# A nanobody against an alpha/beta hydrolase fold protein

The target is an alpha/beta hydrolase fold protein from Hyphomicrobiales, possibly one domain of a longer chain. The site lies toward its C-terminal end and takes in a beta strand with neighbouring helices and loops.

Target sequence: MDSAFIEPTLDAGAAVGQLVLVPGLGCTEQLFAGQVCRLARHSRVRFADTRRDDTIAGMARRLLEEVDGPFALAGLSMGGYVAMEVVRQAPSRVTRLALLDTTAAPDAESAREFRLKLSDLALRGHLDEVHEALWPRLVAPSRRDDAVLEGQVYSMLVATGGAAFARQQNAIIGRADSRPVLEGVAVPTLIVVGSEDIVTPVATAAEMAGLVPGARLTVVEGSGHLSTMEAAATVADAMEEWLTH

Starting nanobody sequence: EVQLVESGGGVVQPGGSLRLSCAASGFTSSPLVSYWYRQAAGIERELIAAISDDGSTFYVDSVKGRFTISRDNSENTMYLQMNSLRAEDTGLYYCARLHEVSSQNPGYLTFEISWGQGTLVTVSS

Co-folded model of the target and the binder:
């Protein structure tokens, strides 16, 4: 009885079920490389594809179409917007929620001009200039001279590519206000923010914590906006506790 | 044992005012954020106002311009001044604190919300 299409069943990662990780703007699954091994001990880890859609709603719809059944869900920054939209579209599919370095508010009007400028640069192939504009905002001041980290972040932007980056910026600009969605969340919820995050500061994370009263807020000391990379082991600890308790 | 006790609720006519107080005791540190929530009959609690440890404030659109959150650090007390009250403001009002609860992990701090028992506000003619 031979079937060329029977795959081996994965073992230990199925104990909690599946976990979907959603990267941020200009990021790949490398954003979560510091957490995957720890989280895979408990769940089958999946990564959302945010590169093909130009709305947050479209990214969420694609995620729901590509993953069957219930799942734990975590998103960083733009990935957090996608995660909250998944909760809006299909709340019964999400068993646990983690919101990393993100906001539930709609895009600020004042950010639109800057986003459109960066999208234009990206579409013209000037990803080095996009990186130069974003890099000082993305990490804690103490990490700005970390060439290895900078190279990893730049490599994710290049791998994302200019067209996908522009689609992601369009999605961010048009995103819904997700604060009403959070008011209905009853599942175990983790909120993570870096203490030195200037893109989505601690106060922004505290607002989300107030909207999900059962949530835990974890403030990662000394980290900026990319806490999964800047404080990988610390974030892995918090996410593993969230996933298994 | 941490404790939050609301007071100042009551019955008031539309257009009237009330001032709610929230007294805190048993907390070992200042809160990261203090909140007011409202719960109307048959619906979930909703966040309506917040004040951060740096004094920054947040209000939902339905109360902006009518309600003011404040605090008196010397009395460990938070307030909600409610003006121009409407029938839809009727409900149970809770104060809450986002406060540190985890052990001393040197890499992060963990915060959770603790609640008061609520004080009833009724707006009716």
């Amino acid at each position: 009885m031979d079937s060329a299409f029977i795959e081996p069943t994965l073992d230990a990662g199925a104990a909690v079920g599946q976990l979907v990780l959603v990267p941020g703007l200009g990021c790949t699954e490398q954003l979560f490389a510091g957490q995957v091994c720890r989280l895979a001990r408990h769940s089958r880890v999946r990564f959302a594809d945010t590169r093909r859609d130009d709305t947050i709603a479209g990214m969420a719809r694609r995620l729901l179409e590509e993953v069957d059944g219930p799942f734990a869900l975590a998103g960083l920054s733009m990935g957090g917007y996608v995660a909250m939209e998944v909760v809006r579209q299909a709340p019964s599919r999400v068993t646990r929620l983690a919101l990393l370095d993100t906001t539930a508010a709609p895009d600020a009007e004042s950010a639109r001009e800057f986003r459109l400028k960066l999208s234009d640069l990206a579409l013209r192939g000037h990803l080095d200039e996009v990186h130069e504009a974003l890099w000082p905002r993305l990490v804690a001041p103490s990490r700005r001279d970390d060439a290895v980290l900078e190279g990893q972040v730049y490599s994710m932007l290049v791998a994302t590519g200019g067209a996908a980056f522009a689609r992601q910026q369009n999605a961010i600009i048009g995103r819904a206000d997700s604060r009403p969605v959070l008011e209905g969340v009853a599942v175990p919820t983790l909120i993570v923010v870096g203490s030195e995050d200037i893109v989505t500061p601690v106060a922004t994370a505290a607002e989300m914590a107030g909207l999900v009263p059962g949530a835990r807020l974890t403030v990662v000391e000394g980290s900026g906006h990319l806490s999964t990379m800047e404080a990988a082991a610390t974030v892995a600890d918090a996410m593993e506790e969230w996933l298994t308790h | 044992e941490v404790q939050l006790v609301e007071s100042g609720g009551g019955v008031v006519q539309p257009g009237g005012s009330l001032r709610l107080s929230c007294a805190a005791s048993g907390f070992t540190s200042s809160p990261l954020v203090s909140y007011w929530y409202r719960q109307a009959a048959g619906i979930e609690r909703e966040l309506i106002a917040a004040i951060s440890d740096d004094g920054s404030t947040f209000y939902v659109d339905s109360v902006k311009g009518r309600f003011t959150i404040s605090r008196d650090n010397s009395e460990n007390t938070m307030y909600l001044q409610m003006n121009s009250l409407r029938a839809e403001d009727t409900g149970l009002y809770y104060c809450a604190r986002l406060h540190e609860v985890s052990s001393q992990n040197p890499g992060y701090l963990t915060f959770e919300i603790s609640w008061g028992q609520g004080t009833l506000v009724t707006v009716s003619s």

All structures and binding effects here are computed, and only experiments could confirm them. Residues are numbered sequentially along each chain, not by an antibody scheme. Each step edits the baseline, meaning the best design so far, and is compared with it.

In the starting model, the binder's CDR3 loop runs along the target strand, with G107, L109 and F111 making backbone hydrogen bonds to target E221, V219 and L217.

1. Q: If I introduce Y to W at position 35, L to V at 109, T to W at 110 and I to Y at 113, does predicted binding go down?
A: Yes, it drops sharply. In the baseline, these binder positions meet target A206 and G210, V219, R216 and P213, respectively. The variant cannot be placed reliably. Three side chains grow, so crowding is plausible, but no single edit can be blamed.

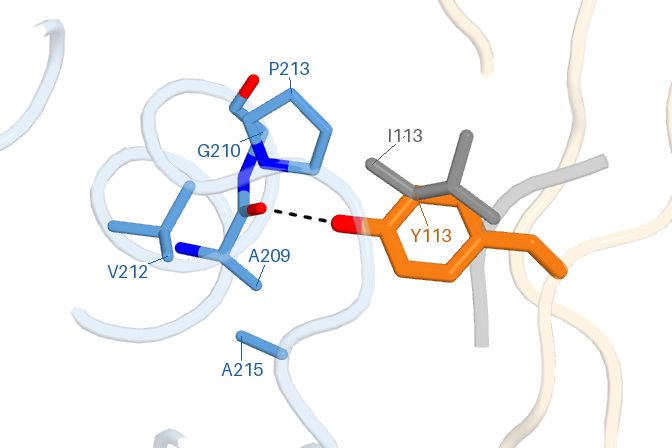
I to Y at position 113, with the old side chain gray, the new one orange and target residues, including A209, G210 and P213, blue. The close-ups each come from a single predicted structure, whose polar contacts are dashed; only those that persist from model to model count as bonds in the text.

2. Q: What happens to affinity with I to T at position 113?
A: Predicted affinity falls. Binder I113 rests against target P213, while the variant has no dependable pose. Threonine is smaller and more polar, and probably a poorer partner for proline's nonpolar ring.

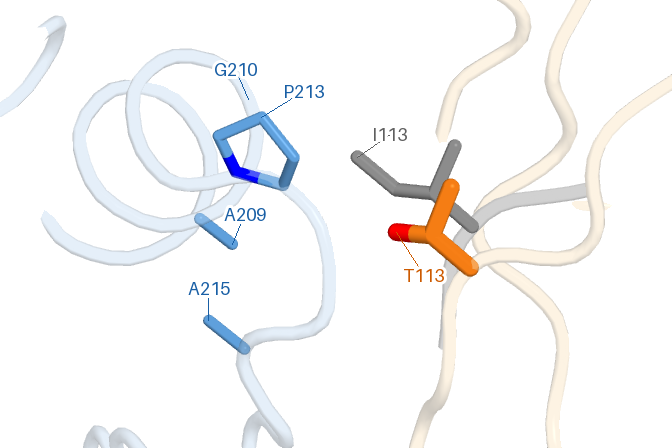
I to T at position 113, with target A209, G210, P213 and A215.

3. Q: Is Y to T at position 35 expected to enhance or reduce affinity?
A: It is expected to reduce it greatly. Binder Y35 hydrogen-bonds to the backbone of target A206 and lies against G210, where the lack of a side chain lets a ring come close. The variant's placement is uncertain, but threonine looks too short for either job.

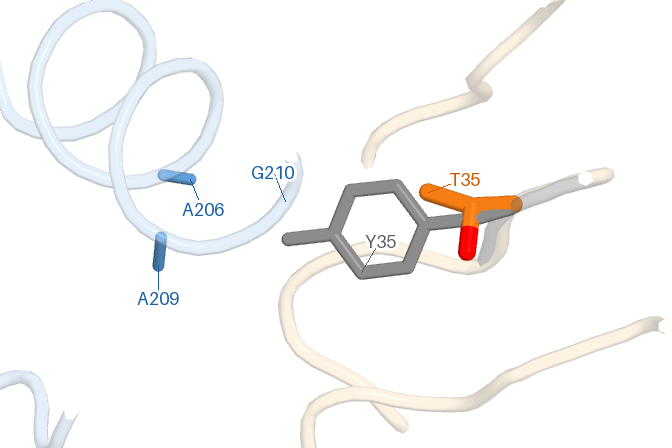
Y to T at position 35, overlaid on the baseline pose, with target A206, A209 and G210.

4. Q: If I introduce L to A at position 98, does predicted binding go down?
A: No, it holds about steady, and the baseline keeps leucine. Binder L98 touches target A206 and A209, whereas alanine makes no lasting contact. Binder L32 meanwhile picks up target L217. Either that compensates, or L98 contributes little.

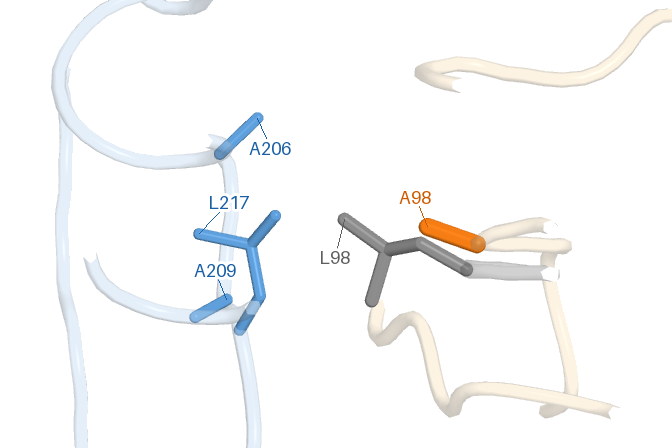
L to A at position 98, with target A206, A209 and L217.

5. Q: What happens to affinity when the binder gets F to K at position 58?
A: Predicted affinity rises, and K58 joins the baseline. Both side chains only graze target E207, so the contacts do not explain the gain. Attraction between the positive lysine and the negative glutamate is one possibility.

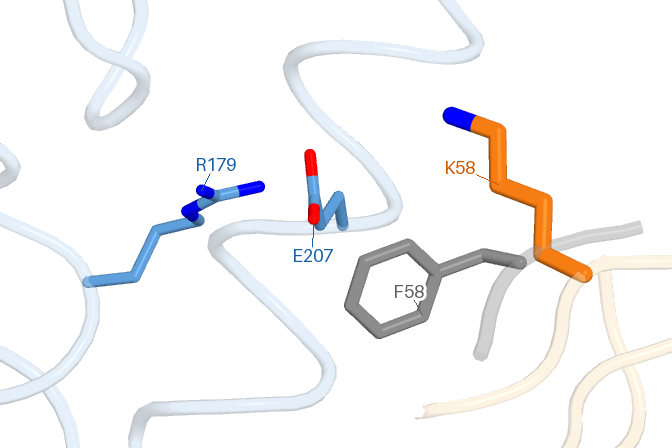
F to K at position 58, with target R179 and E207.

6. Q: Are L to W at position 32, Q to R at 104, F to Y at 111 and I to V at 113 together expected to enhance or reduce affinity?
A: A large reduction is expected. In the baseline, binder L32 and F111 sit against target V202 and V219, binder I113 brushes target A209 and G210, and binder Q104 has no regular partner. With four edits and no trustworthy pose, the cause stays open.

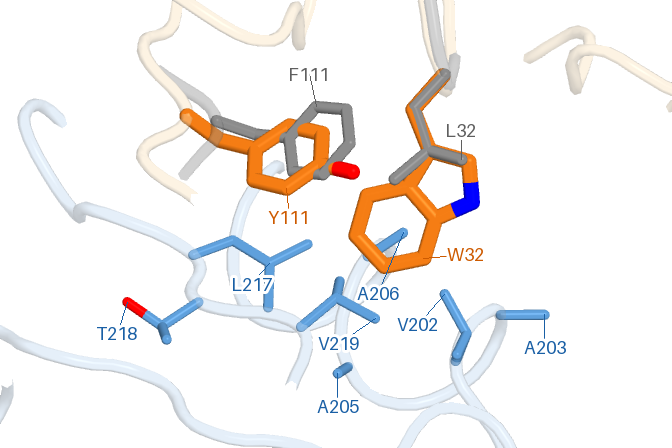
F to Y at position 111 and L to W at 32, overlaid on the baseline pose, with target residues including V202, L217 and V219.

7. Q: So if I introduce only F to L at position 111, does predicted binding go down?
A: Yes, steeply. Binder F111 pairs its backbone with target L217 and presses against V219. Leucine could make the same backbone bond, yet the variant finds no convincing pose. This suggests that the ring's size and shape matter beyond being hydrophobic.

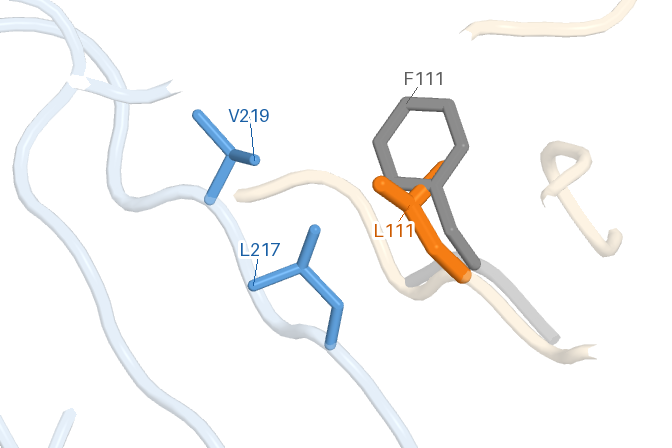
F to L at position 111, with target L217 and V219.

8. Q: What happens to affinity with L to N at position 32, S to L at 52, H to Q at 99 and Q to R at 104?
A: Predicted affinity rises greatly, and all four edits enter the baseline. Binder S52 has no steady partner, but L52 covers target A203, A206 and E207. Position 32 gives up target V202, while 99 and 104 still make no lasting contact. Elsewhere, binder V33 and K58 settle against target A206 and E207, and binder L98 leaves target A206 and A209. Leucine plausibly suits this alanine-rich helix face, though this step cannot separate the edits.

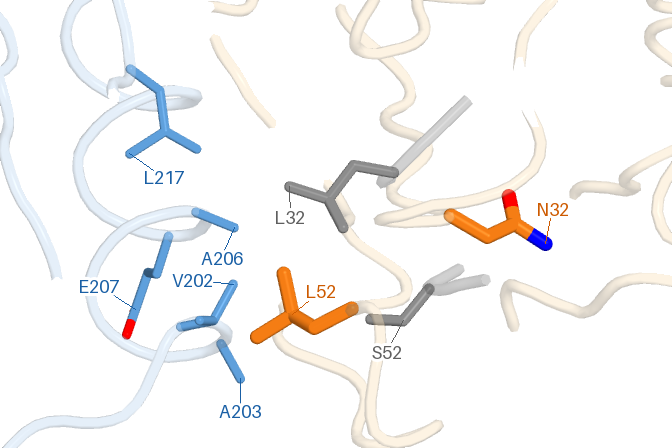
S to L at position 52 and L to N at 32, with target residues including V202, A203, A206 and E207.

9. Q: Is Y to I at position 35 expected to be affinity-enhancing or affinity-reducing?
A: It is expected to be strongly reducing. Isoleucine has neither a hydroxyl for the backbone of target A206 nor a flat ring for G210. No reliable pose emerges, but hydrophobicity alone appears insufficient here.

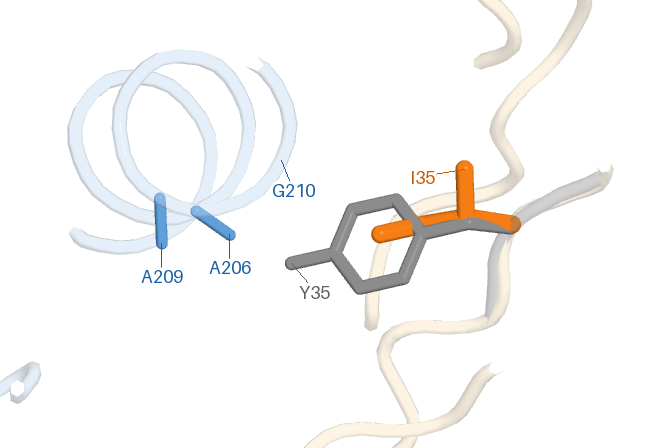
Y to I at position 35, overlaid on the baseline pose, with target A206, A209 and G210.

10. Q: If I introduce K to D at position 58, does predicted binding go down?
A: Yes, it drops a long way. Binder K58 lies against target E207, and aspartate would bring a negative charge toward that glutamate. Repulsion is a reasonable guess, although the variant's pose is unresolved.

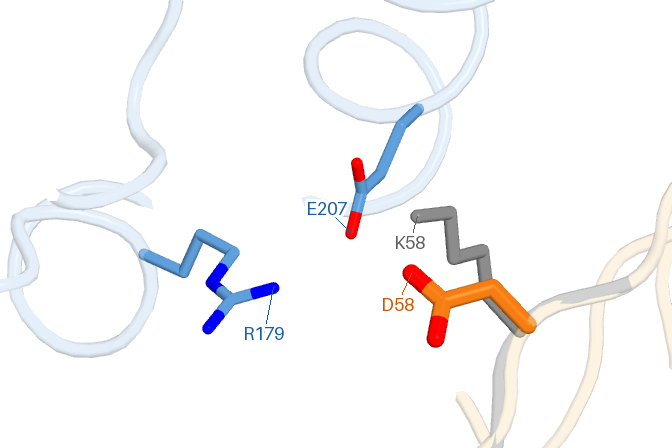
K to D at position 58, overlaid on the baseline pose, with target R179 and E207.

11. Q: What happens to affinity with K to N at position 58?
A: Predicted affinity falls sharply, and the binder again has no clear placement. Asparagine is neutral, so repulsion cannot explain both losses. Lysine's positive charge or its reach toward target E207 probably matters.

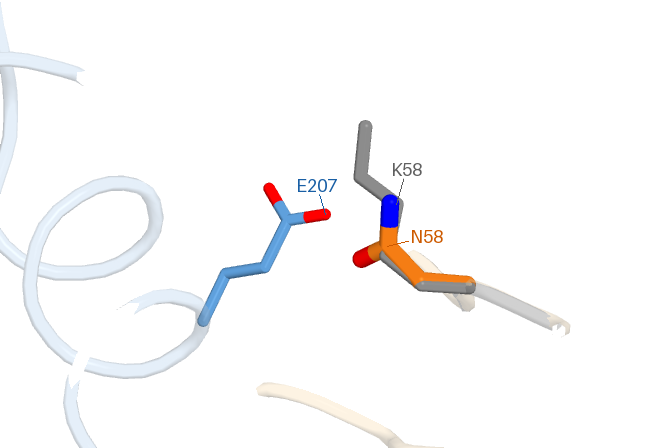
K to N at position 58, overlaid on the baseline pose, with target E207.

12. Q: Should Y to F at position 35, G to N at 107, Y to V at 108 and F to M at 111 enhance or reduce affinity?
A: They are expected to reduce it greatly. Binder F35 keeps target G210 but, lacking the hydroxyl, loses the bond to A206. Binder Y108 spans target T218, V220, T234 and A238, an area valine only skims. Binder N107 and M111 keep their backbone bonds, though packing at 111 shifts from target V219 to L217. Binder L52 also loses target A206 and E207, and binder N105 moves its hydrogen bond from target D237 to T234. Blame cannot be assigned, but backbone pairing alone seems not to be enough.

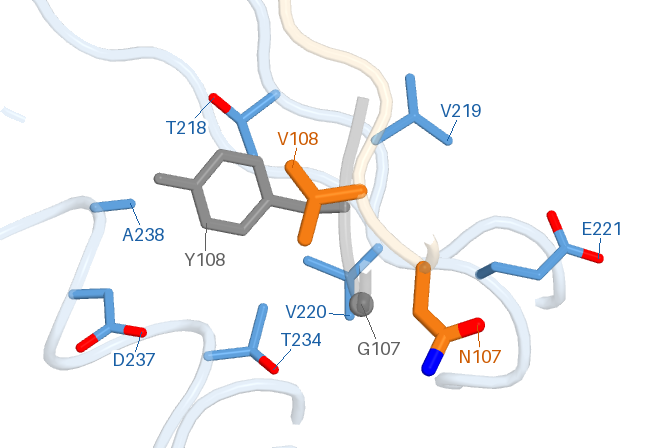
Y to V at position 108 and G to N at 107, with target residues including T218, V220, E221, T234 and A238.

13. Q: If I introduce K to W at position 58, does predicted binding go down?
A: Yes, by a lot. Binder W58 leans on target L211 instead of E207, and binder L52 loses target A206. Bulk apparently cannot replace a flexible, positive side chain beside the glutamate.

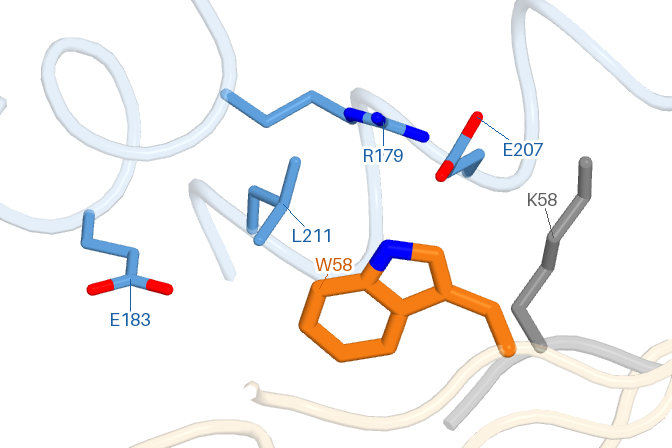
K to W at position 58, with target R179, E183, E207 and L211.

14. Q: What happens to affinity with L to R at position 109?
A: Predicted affinity rises, and R109 joins the baseline. The backbone bond to target V219 survives, while leucine's contact with target E221 disappears. The contacts do not explain the gain. Arginine may attract E221 from a distance, but no salt bridge appears.

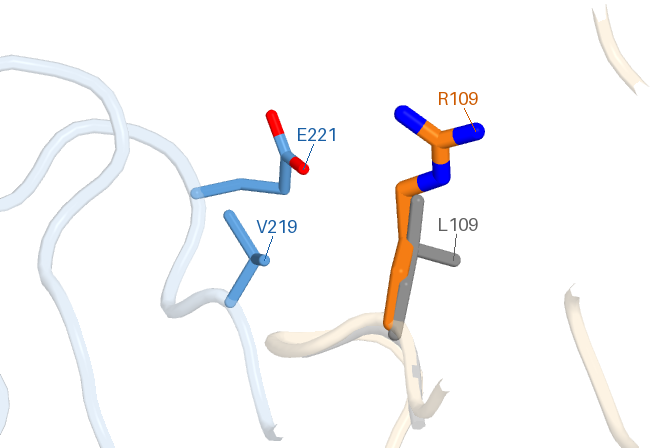
L to R at position 109, with target V219 and E221.

15. Q: Is L to I at position 52 expected to enhance or reduce affinity?
A: It is expected to reduce it greatly. Binder L52 reaches target A203, A206 and E207, while isoleucine keeps only A203. Binder D54 also loses its contact with that alanine. Isoleucine branches closer to the backbone, so the likely issue is shape.

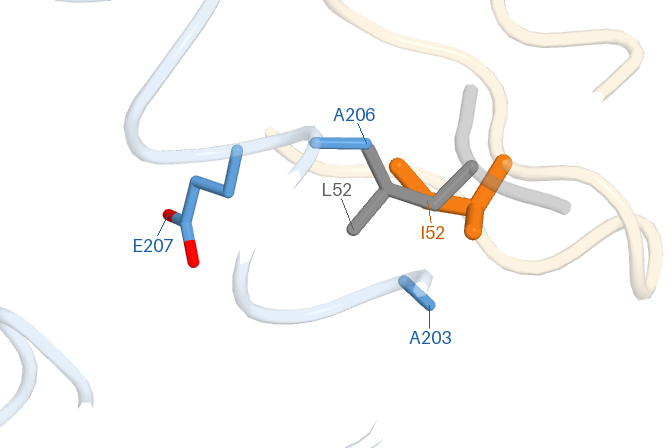
L to I at position 52, with target A203, A206 and E207.

The best design is the one from step 14, predicted to bind far better than the start. It carries L to N at position 32, S to L at 52, F to K at 58, H to Q at 99, Q to R at 104 and L to R at 109.

Final sequence: EVQLVESGGGVVQPGGSLRLSCAASGFTSSPNVSYWYRQAAGIERELIAAILDDGSTKYVDSVKGRFTISRDNSENTMYLQMNSLRAEDTGLYYCARLQEVSSRNPGYRTFEISWGQGTLVTVSS

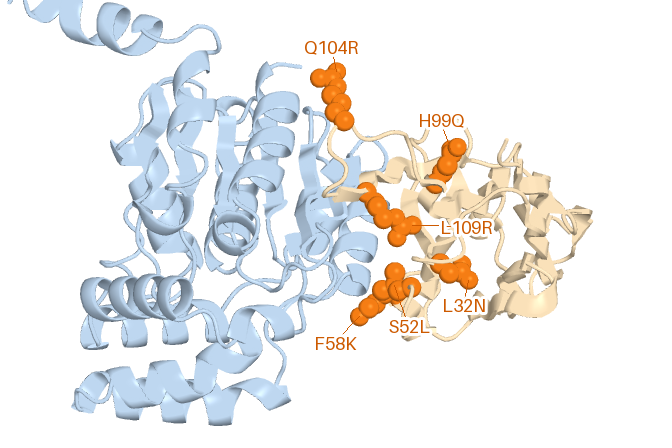
The final complex, with the target pale blue, the binder pale orange and side chains that differ from the start as orange spheres.

Along the target strand, the predictions favor backbone pairing through binder positions 107, 109 and 111, with arginine over leucine at 109 and phenylalanine at 111. Binder Y108 bridges the strand and a helix, binder E112 forms a salt bridge with target R216, and binder I113 and W115 cover target P213. Of those four, only I113 is tested alone.

On the helix face around target A206, they favor binder Y35 for its ring and hydrogen bond, L52 over the alanines, and K58 beside target E207, despite the like charge of nearby target R179. They argue against threonine or isoleucine at binder position 35, isoleucine at 52, aspartate, asparagine or tryptophan at 58, leucine at 111 and threonine at 113.